The target is an alpha/beta hydrolase from Acinetobacter bereziniae. Its binding site consists of an exposed beta strand, the helices beside it and a neighbouring loop region. The binder is a 67-residue miniprotein.

Target sequence: MSEFLQQHGFTVFELVYRLPNQDNNDALVPFQDGQRAIQIIRSQAERFHIDPEKIGVLGFSAGGHLAAMLATQSSHQFSTLHDSIDQVSAQPNFVALLYPVISMQTPLDHTHAYKSLMGKNHDSVKQAFFSVILQVNQHTPPIFLAHALDDRITPVQHSLDMQMALDKNKIPYELHLFKNGGHGWSLGKANTETTQWPTLFLVWLKNMNIVETDYSKK

Starting binder sequence: MRILIVKIDEDDTLEDVVEKVREAAEKAEEEDGPPDLVFAERPDGDAYVVNWDPGGRRPLLRFYRPR

Predicted structure:
Amino acid sequence: MSEFLQQHGFTVFELVYRLPNQDNNDALVPFQDGQRAIQIIRSQAERFHIDPEKIGVLGFSAGGHLAAMLATQSSHQFSTLHDSIDQVSAQPNFVALLYPVISMQTPLDHTHAYKSLMGKNHDSVKQAFFSVILQVNQHTPPIFLAHALDDRITPVQHSLDMQMALDKNKIPYELHLFKNGGHGWSLGKANTETTQWPTLFLVWLKNMNIVETDYSKK
Amino acid sequence: MRILIVKIDEDDTLEDVVEKVREAAEKAEEEDGPPDLVFAERPDGDAYVVNWDPGGRRPLLRFYRPR
């Protein structure tokens, strides 16, 4: 993925997930890291030679839930640190969600991401907070979505419910549904329509004036 | 803000990079105080960017330059 974006003139930041050392039980750690990463990137925009107003987040599967939470909860302070980086906006300017986990509510409440976040003891308030569709608002950035209809791991209803929430809040979006591909196809599964999604995403970004034809610098 | 720059090797693993960052940041802390960010730079211009935390719980980003 990163090499594909580099070849198309993107500056790419990969958030390195912590190794599965469960030295803390704080389910908020991924959101703290994601929010902070956006703020670091934006705060150092000049050093990175990027436009601080053209910073996007891309997430796959459970990483899609993280990306969607960062998109809808950008004003929520996940971290307790209060330094100069914390004063920089954590809001993404665009978001791409690939076969994402979205809802933590019935009937979509049995994903691996749900079990990881909620544990054994959960309540409706916590469940609603992590259900992205309830958090979409007028400040949510534009969103690109792609999902395969035959996904057995993350039901396509996650993306369909997200589409409905985006429509309700009048958020610009694109949704691409592929007949086949299952789950976890990354850049696309050979011999399926899922191979189209990277090109569709680049066209979407161009139509939104995030990238230019040739010599793009972001 | 205090930024520390560390040079790393092209074939360093993630574990190698984390250790080099930790060692450099701890040495700097003894001499001049803790850095806020550490840039671990590869020869090809790609890098890791770390918001330094001795507990290792702050984000680590792999930075890729456009081609």
């Amino acid at each position: 993925m990163s090499e594909f974006l580099q070849q198309h003139g993107f500056t790419v930041f990969e958030l390195v997930y912590r190794l599965p050392n469960q030295d803390n039980n704080d389910a908020l750690v991924p959101f703290q890291d994601g929010q902070r990463a956006i703020q670091i990137i934006r705060s150092q925009a000049e050093r990175f030679h990027i436009d601080p107003e053209k910073i996007g987040v891309l997430g796959f599967s459970a990483g899609g839930h993280l990306a969607a939470m960062l998109a809808t909860q950008s004003s929520h302070q996940f971290s307790t640190l209060h330094d100069s980086i914390d004063q920089v906006s954590a809001q993404p300017n665009f978001v791409a969600l690939l076969y994402p986990v979205i809802s933590m509510q019935t009937p979509l409440d049995h994903t691996h991401a749900y079990k990881s976040l909620m544990g054994k003891n959960h309540d409706s308030v916590k469940q609603a907070f992590f259900s992205v569709i309830l958090q979409v608002n007028q400040h949510t950035p534009p969103i690109f979505l792609a999902h395969a209809l035959d996904d057995r791991i993350t039901p396509v209803q996650h993306s369909l419910d997200m589409q409905m929430a985006l429509d309700k809040n009048k958020i610009p979006y694109e949704l691409h549904l592929f007949k086949n591909g299952g789950h976890g196809w990354s850049l696309g599964k050979a011999n399926t329509e899922t191979t189209q999604w990277p090109t569709l995403f680049l066209v979407w970004l161009k139509n939104m004036n995030i990238v230019e034809t040739d010599y793009s610098k972001k | 803000m205090r930024i520390l720059i560390v040079k790393i090797d092209e074939d360093d693993t993630l574990e190698d990079v984390v250790e080099k960052v930790r060692e450099a940041a701890e040495k700097a802390e003894e001499e001049d105080g803790p850095p806020d960010l550490v840039f671990a730079e590869r020869p090809d211009g790609d890098a890791y960017v770390v918001n330094w935390d001795p507990g290792g719980r702050r984000p680590l980003l792999r930075f890729y330059r456009p081609r």

In the starting complex, the binder's fourth strand, L60 to Y64, pairs with the target's backbone from V12 to V16. The binder's sheet also covers a target helix running from D33 to F48. All structures and changes in binding described here come from computation, and none has been measured.

Each variant carries one substitution and is compared with the parent, the best design up to that point.

## Variant 1: E15V

E15 lies in the binder's first helix and has no persistent contact with the target. With E15V under evaluation, the resulting binder is predicted to hold the target about as tightly as the parent does.

Valine makes no lasting contact either. Binder R58 moves from target R36 and L81 toward R18, with no evident net effect. Position 15 seems too peripheral for its charge to matter, and E15 stays.

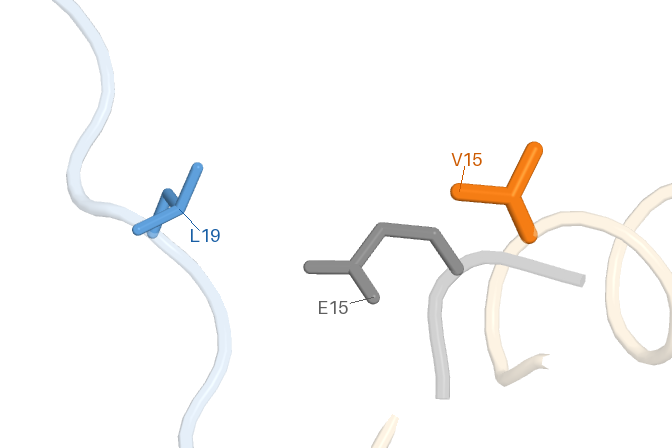
E15V is shown near target L19, with the old side chain in gray, the new one in orange and the target in blue. Only one of the repeated predictions is pictured each time, with dashes for its possible hydrogen bonds; the discussion ignores those that don't recur across predictions.

## Variant 2: Y64K

Binder Y64, in the fourth strand, rests against target S2, Q6 and V12. It hydrogen bonds to E14 and pairs with the backbone of V12. Y64K merits a look because it improves predicted binding.

Lysine gives up S2 but preserves the backbone pairing and the packing on Q6 and V12, while forming a salt bridge with E14. Its long hydrocarbon stem can lie across the strand and deliver a positive charge to the carboxylate, which probably explains the gain. Farther along, binder L60 picks up target L15 and D33 as R58 and P59 shed some contacts. This variant becomes the parent.

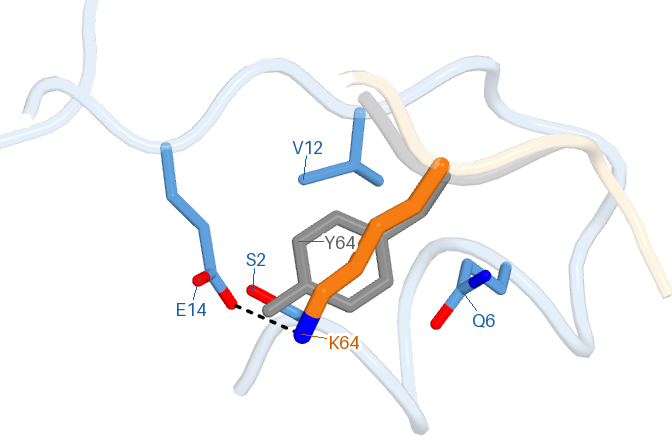
Y64K is shown with target S2, Q6, V12 and E14.

## Variant 3: L61F

Binder L61 points from the fourth strand into a hydrophobic patch formed by target F13, L15, A37 and I41. The L61F variant is classed as neutral for predicted affinity.

The ring reaches I40 and F48 but loses L15. The patch apparently accepts either hydrophobic shape, with one set of contacts traded for another. Leucine is retained.

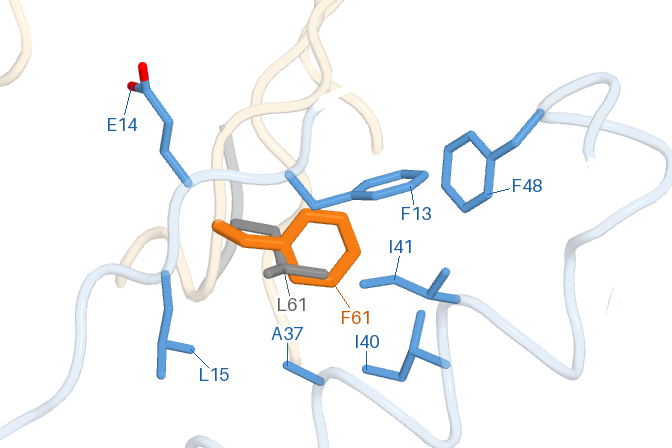
L61F is shown among target F13, E14, L15, A37, I40, I41 and F48.

## Variant 4: R67K

R67, the binder's last residue, lies against target Q6 and shares a backbone hydrogen bond with it. When R67K is evaluated, the modelled binding is about as tight as the parent's.

Lysine keeps both interactions. Neither seems to require arginine's guanidinium group, and the parent is unchanged.

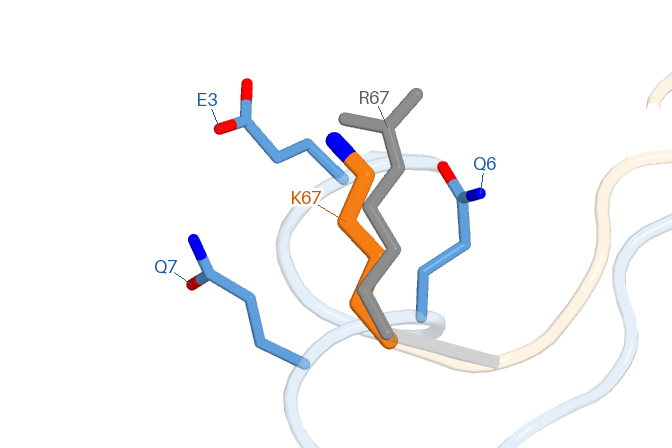
R67K is shown beside target E3, Q6 and Q7.

## Variant 5: P54K

P54 sits in the binder loop between the third and fourth strands, without a stable target contact. The substitution P54K strengthens predicted binding.

Lysine now reaches target D83. The contact is one of packing, with no defined salt bridge, but a positive side chain plausibly suits a region containing both D83 and D86. Removing proline may also let the loop adjust. K54 is carried forward.

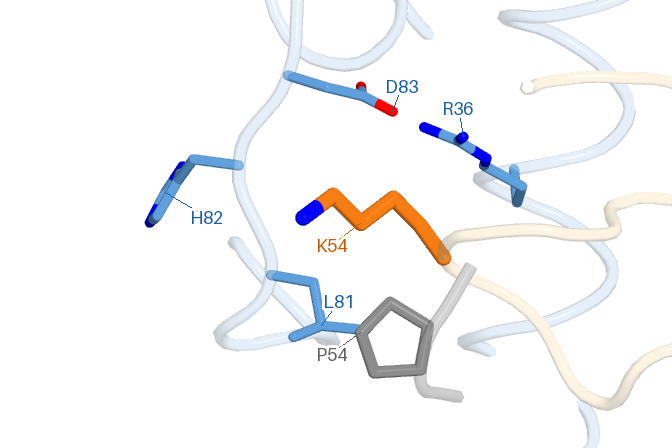
P54K is shown with target R36, L81, H82 and D83.

## Variant 6: R65H

Binder R65 follows the fourth strand and hydrogen bonds through its backbone to target Q6. For R65H, the computed classification is affinity-neutral.

Histidine makes the same bond. Because the main chain supplies the interaction, the side chain probably matters little. The parent keeps R65.

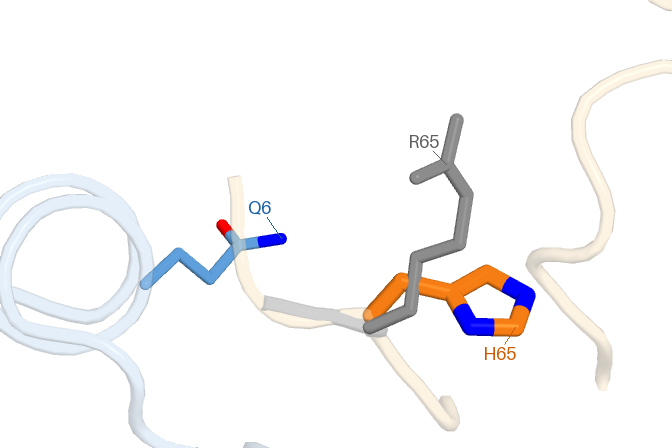
R65H is shown next to target Q6.

## Variant 7: K64T

Binder K64 packs against target Q6, V12 and E14, pairs with the V12 backbone and forms a salt bridge with E14. Evaluation of K64T yields a binder predicted to be much looser than the parent.

Threonine retains the pairing and the Q6 contact, and adds a hydrogen bond to the V12 backbone. However, it loses the salt bridge and the packing on V12 and E14, and a new contact between binder R62 and E14 does not make up the difference. Although threonine generally suits beta strands, this position appears to need reach: tyrosine and lysine both extend to E14, whereas threonine falls short. K64 stays.

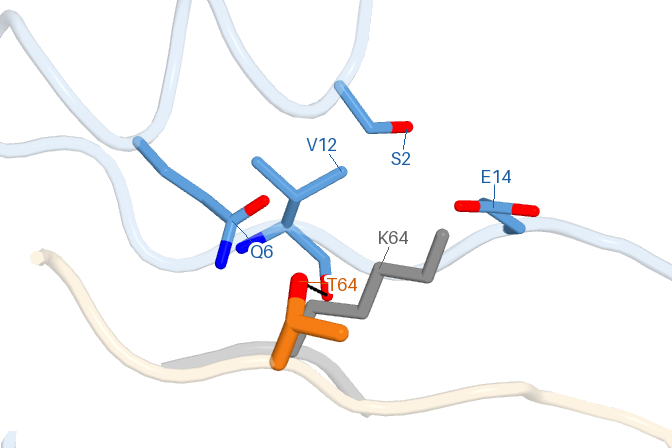
K64T is shown with target S2, Q6, V12 and E14.

## Variant 8: D16E

D16, in the binder's first helix, makes no sustained contact with the target. D16E leaves predicted binding essentially where it was.

Glutamate preserves the charge and adds one methylene group, but it too remains clear of the target. The substitution is not adopted.

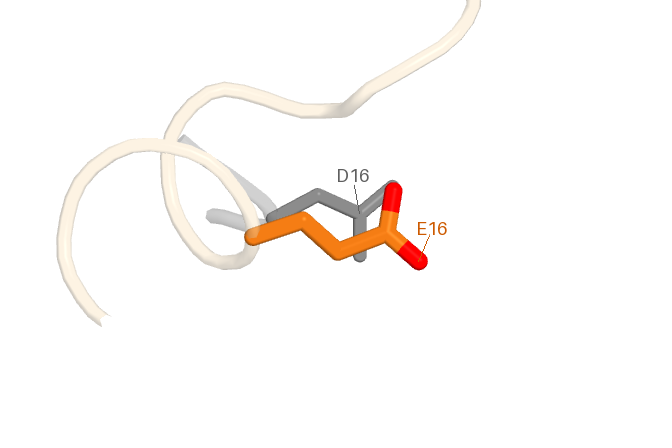
D16E is shown with no target residue near enough to be drawn.

## Variant 9: N51D

N51, in the binder's third strand, hydrogen bonds to target R36 and packs against R36 and I40. N51D falls in the affinity-enhancing class, according to the prediction.

Aspartate is almost the same shape as asparagine, so the packing survives while the hydrogen bond becomes a salt bridge with R36. The likely benefit is a complementary charge placed where the geometry already fits. D51 joins the parent.

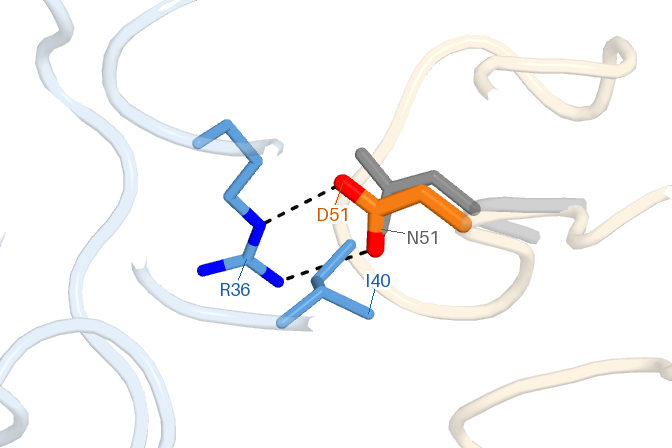
N51D is shown with target R36 and I40.

## Variant 10: P59W

Binder P59, just before the fourth strand, only grazes target V16 in the current parent. With P59W in place, the binder is expected to hold the target more loosely than the parent does.

Despite its size, tryptophan also does no more than brush V16. Meanwhile, binder L37 loses target Q44, and binder K64 loses its packing on V12. Proline restricts the backbone and may help position the start of the pairing strand, a role tryptophan cannot fill. P59 is kept.

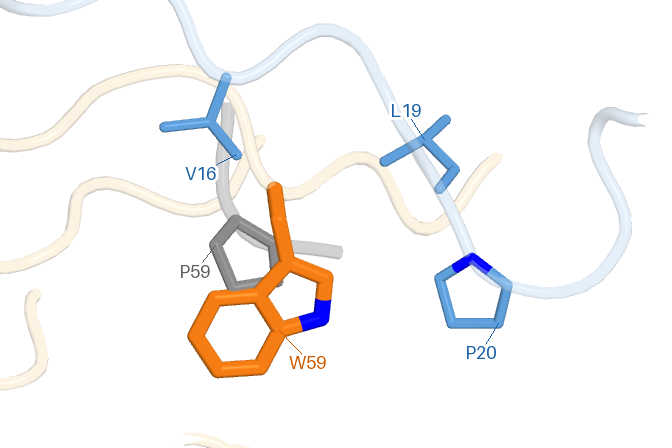
P59W is shown near target V16, L19 and P20.

## Variant 11: M1I

M1, at the binder's amino terminus, rests on target I85. M1I is notable because it impairs predicted binding.

Isoleucine still touches I85, so the local contacts do not explain the result. Elsewhere, binder R58 loses a salt bridge with target D33, and binder L60 loses A37. A branched side chain may seat the binder differently than flexible methionine does, but this is conjecture. M1 remains.

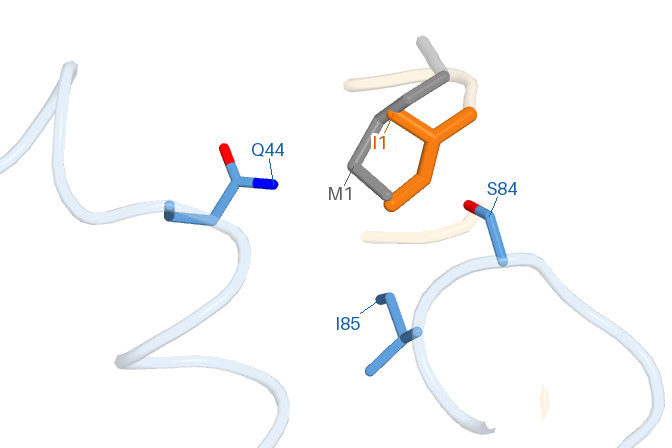
M1I is shown with target Q44, S84 and I85.

## Variant 12: D53A

Binder D53 adjoins K54 in the loop and has no consistent target contact. The computation classes D53A as affinity-enhancing.

Alanine itself only skims target R36 and D83, and the more telling change involves its neighbour. Binder K54 now forms a salt bridge with target D86 and packs against R36, despite their like charges. Binder R58 loses a salt bridge with D33, but also leaves the similarly charged R18.

Removing a carboxylate near the target's acidic D83 and D86 probably eases repulsion and lets the loop settle with K54 better placed. A residue can thus influence an interface that it hardly touches. This variant is the new parent.

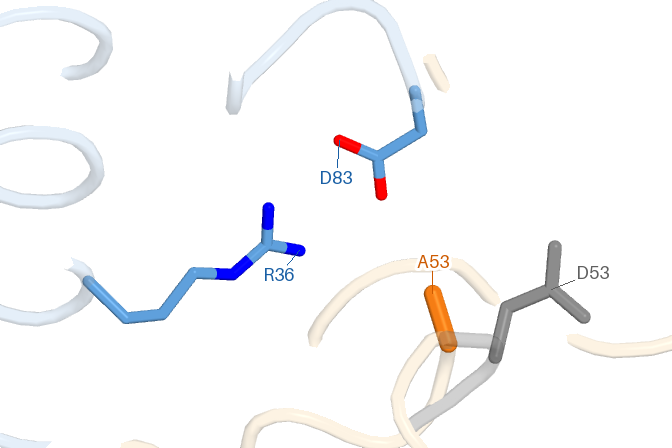
D53A is shown with target R36 and D83.

## Variant 13: F63Y

Binder F63 lies in the fourth strand against target T11, F13 and F48. F63Y gives a binder whose predicted affinity roughly matches the parent's.

Tyrosine keeps the same partners, and its hydroxyl finds no hydrogen bond to the target. The shared aromatic ring seems to do the work, and F63 is retained.

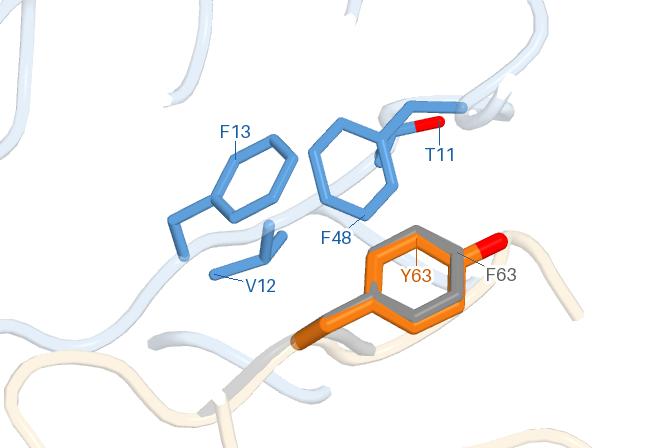
F63Y is shown with target T11, V12, F13 and F48.

## Variant 14: P59K

Binder P59 still makes only glancing contact with target V16. P59K deserves attention because it sharply impairs predicted binding.

Lysine packs against target L15, D33 and R36 and forms a salt bridge with D33, but the modelled pose shifts. Binder L14 and V18 meet target Y17 and L19, and binder V49 meets F48, while K54 loses both R36 and its salt bridge with D86.

Two very different replacements have now scored below proline, which supports the inference that its backbone constraint organises this loop. A new salt bridge need not compensate for disturbing that arrangement. The parent keeps P59.

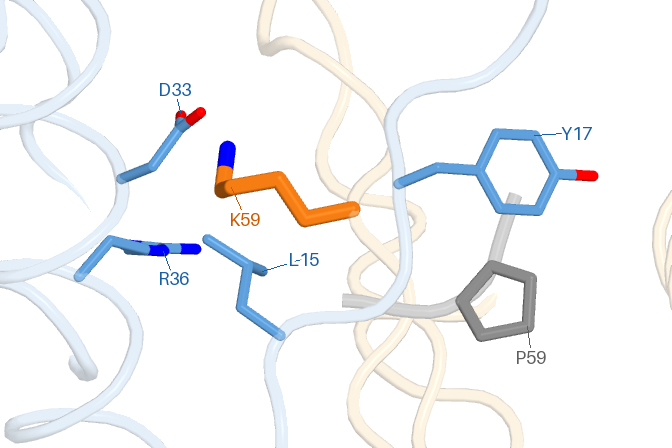
P59K is shown with target L15, Y17, D33 and R36, with the old binder superimposed on the new pose.

## Variant 15: K54R

Binder K54 forms a salt bridge with target D86, hydrogen bonds to the L81 backbone, and packs against L81 and the positively charged R36. K54R is classed as having little effect on predicted affinity.

Arginine keeps the salt bridge and the R36 contact, exchanging the L81 interactions for a hydrogen bond to S79. Either long, basic side chain appears adequate, and K54 stays.

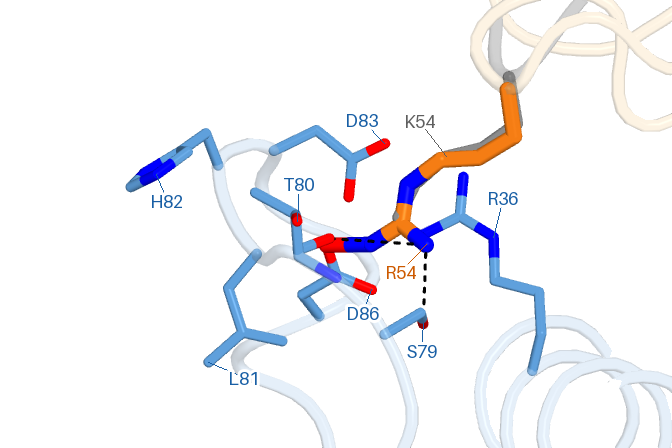
K54R is shown with target R36, S79, T80, L81, H82, D83 and D86.

## What the target wants from a binder

The best design combines Y64K, P54K, N51D and D53A. It is predicted to bind far better than the starting design, and its interface is modelled with confidence.

Final binder sequence: MRILIVKIDEDDTLEDVVEKVREAAEKAEEEDGPPDLVFAERPDGDAYVVDWAKGGRRPLLRFKRPR

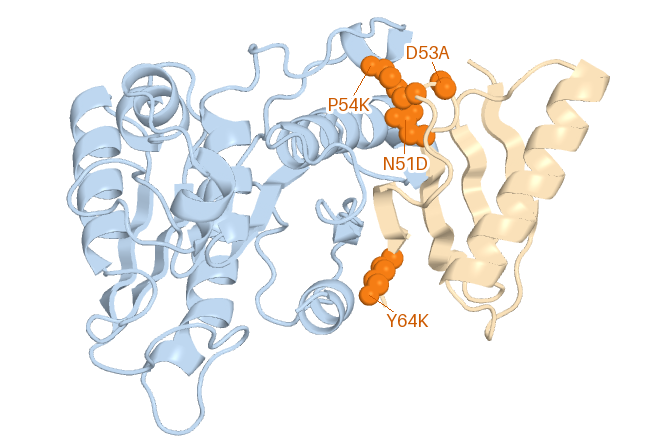
The whole final complex is shown with the target in pale blue, the binder in pale orange and the side chains that differ from the start as orange spheres.

The predictions favor a binder that extends the target's sheet, with the backbones of binder residues 60, 62 and 64 bonded to target V16, E14 and V12. Beside this pairing, position 61 suits leucine or phenylalanine, and position 63 an aromatic ring against target F13 and F48. Binder L37 and F39 cover the target helix throughout, although neither is varied here.

Around this core, the predictions favor complementary charges: lysine at binder position 64 for target E14, aspartate at 51 for R36, and lysine or arginine at 54 for D86, with a small, neutral alanine at 53. Binder positions 15, 16, 65 and 67 tolerate the substitutions tried.

The features to avoid, on this computed evidence, are a short side chain at 64, a negative charge at 53, the loss of proline at 59 and isoleucine in place of methionine at 1.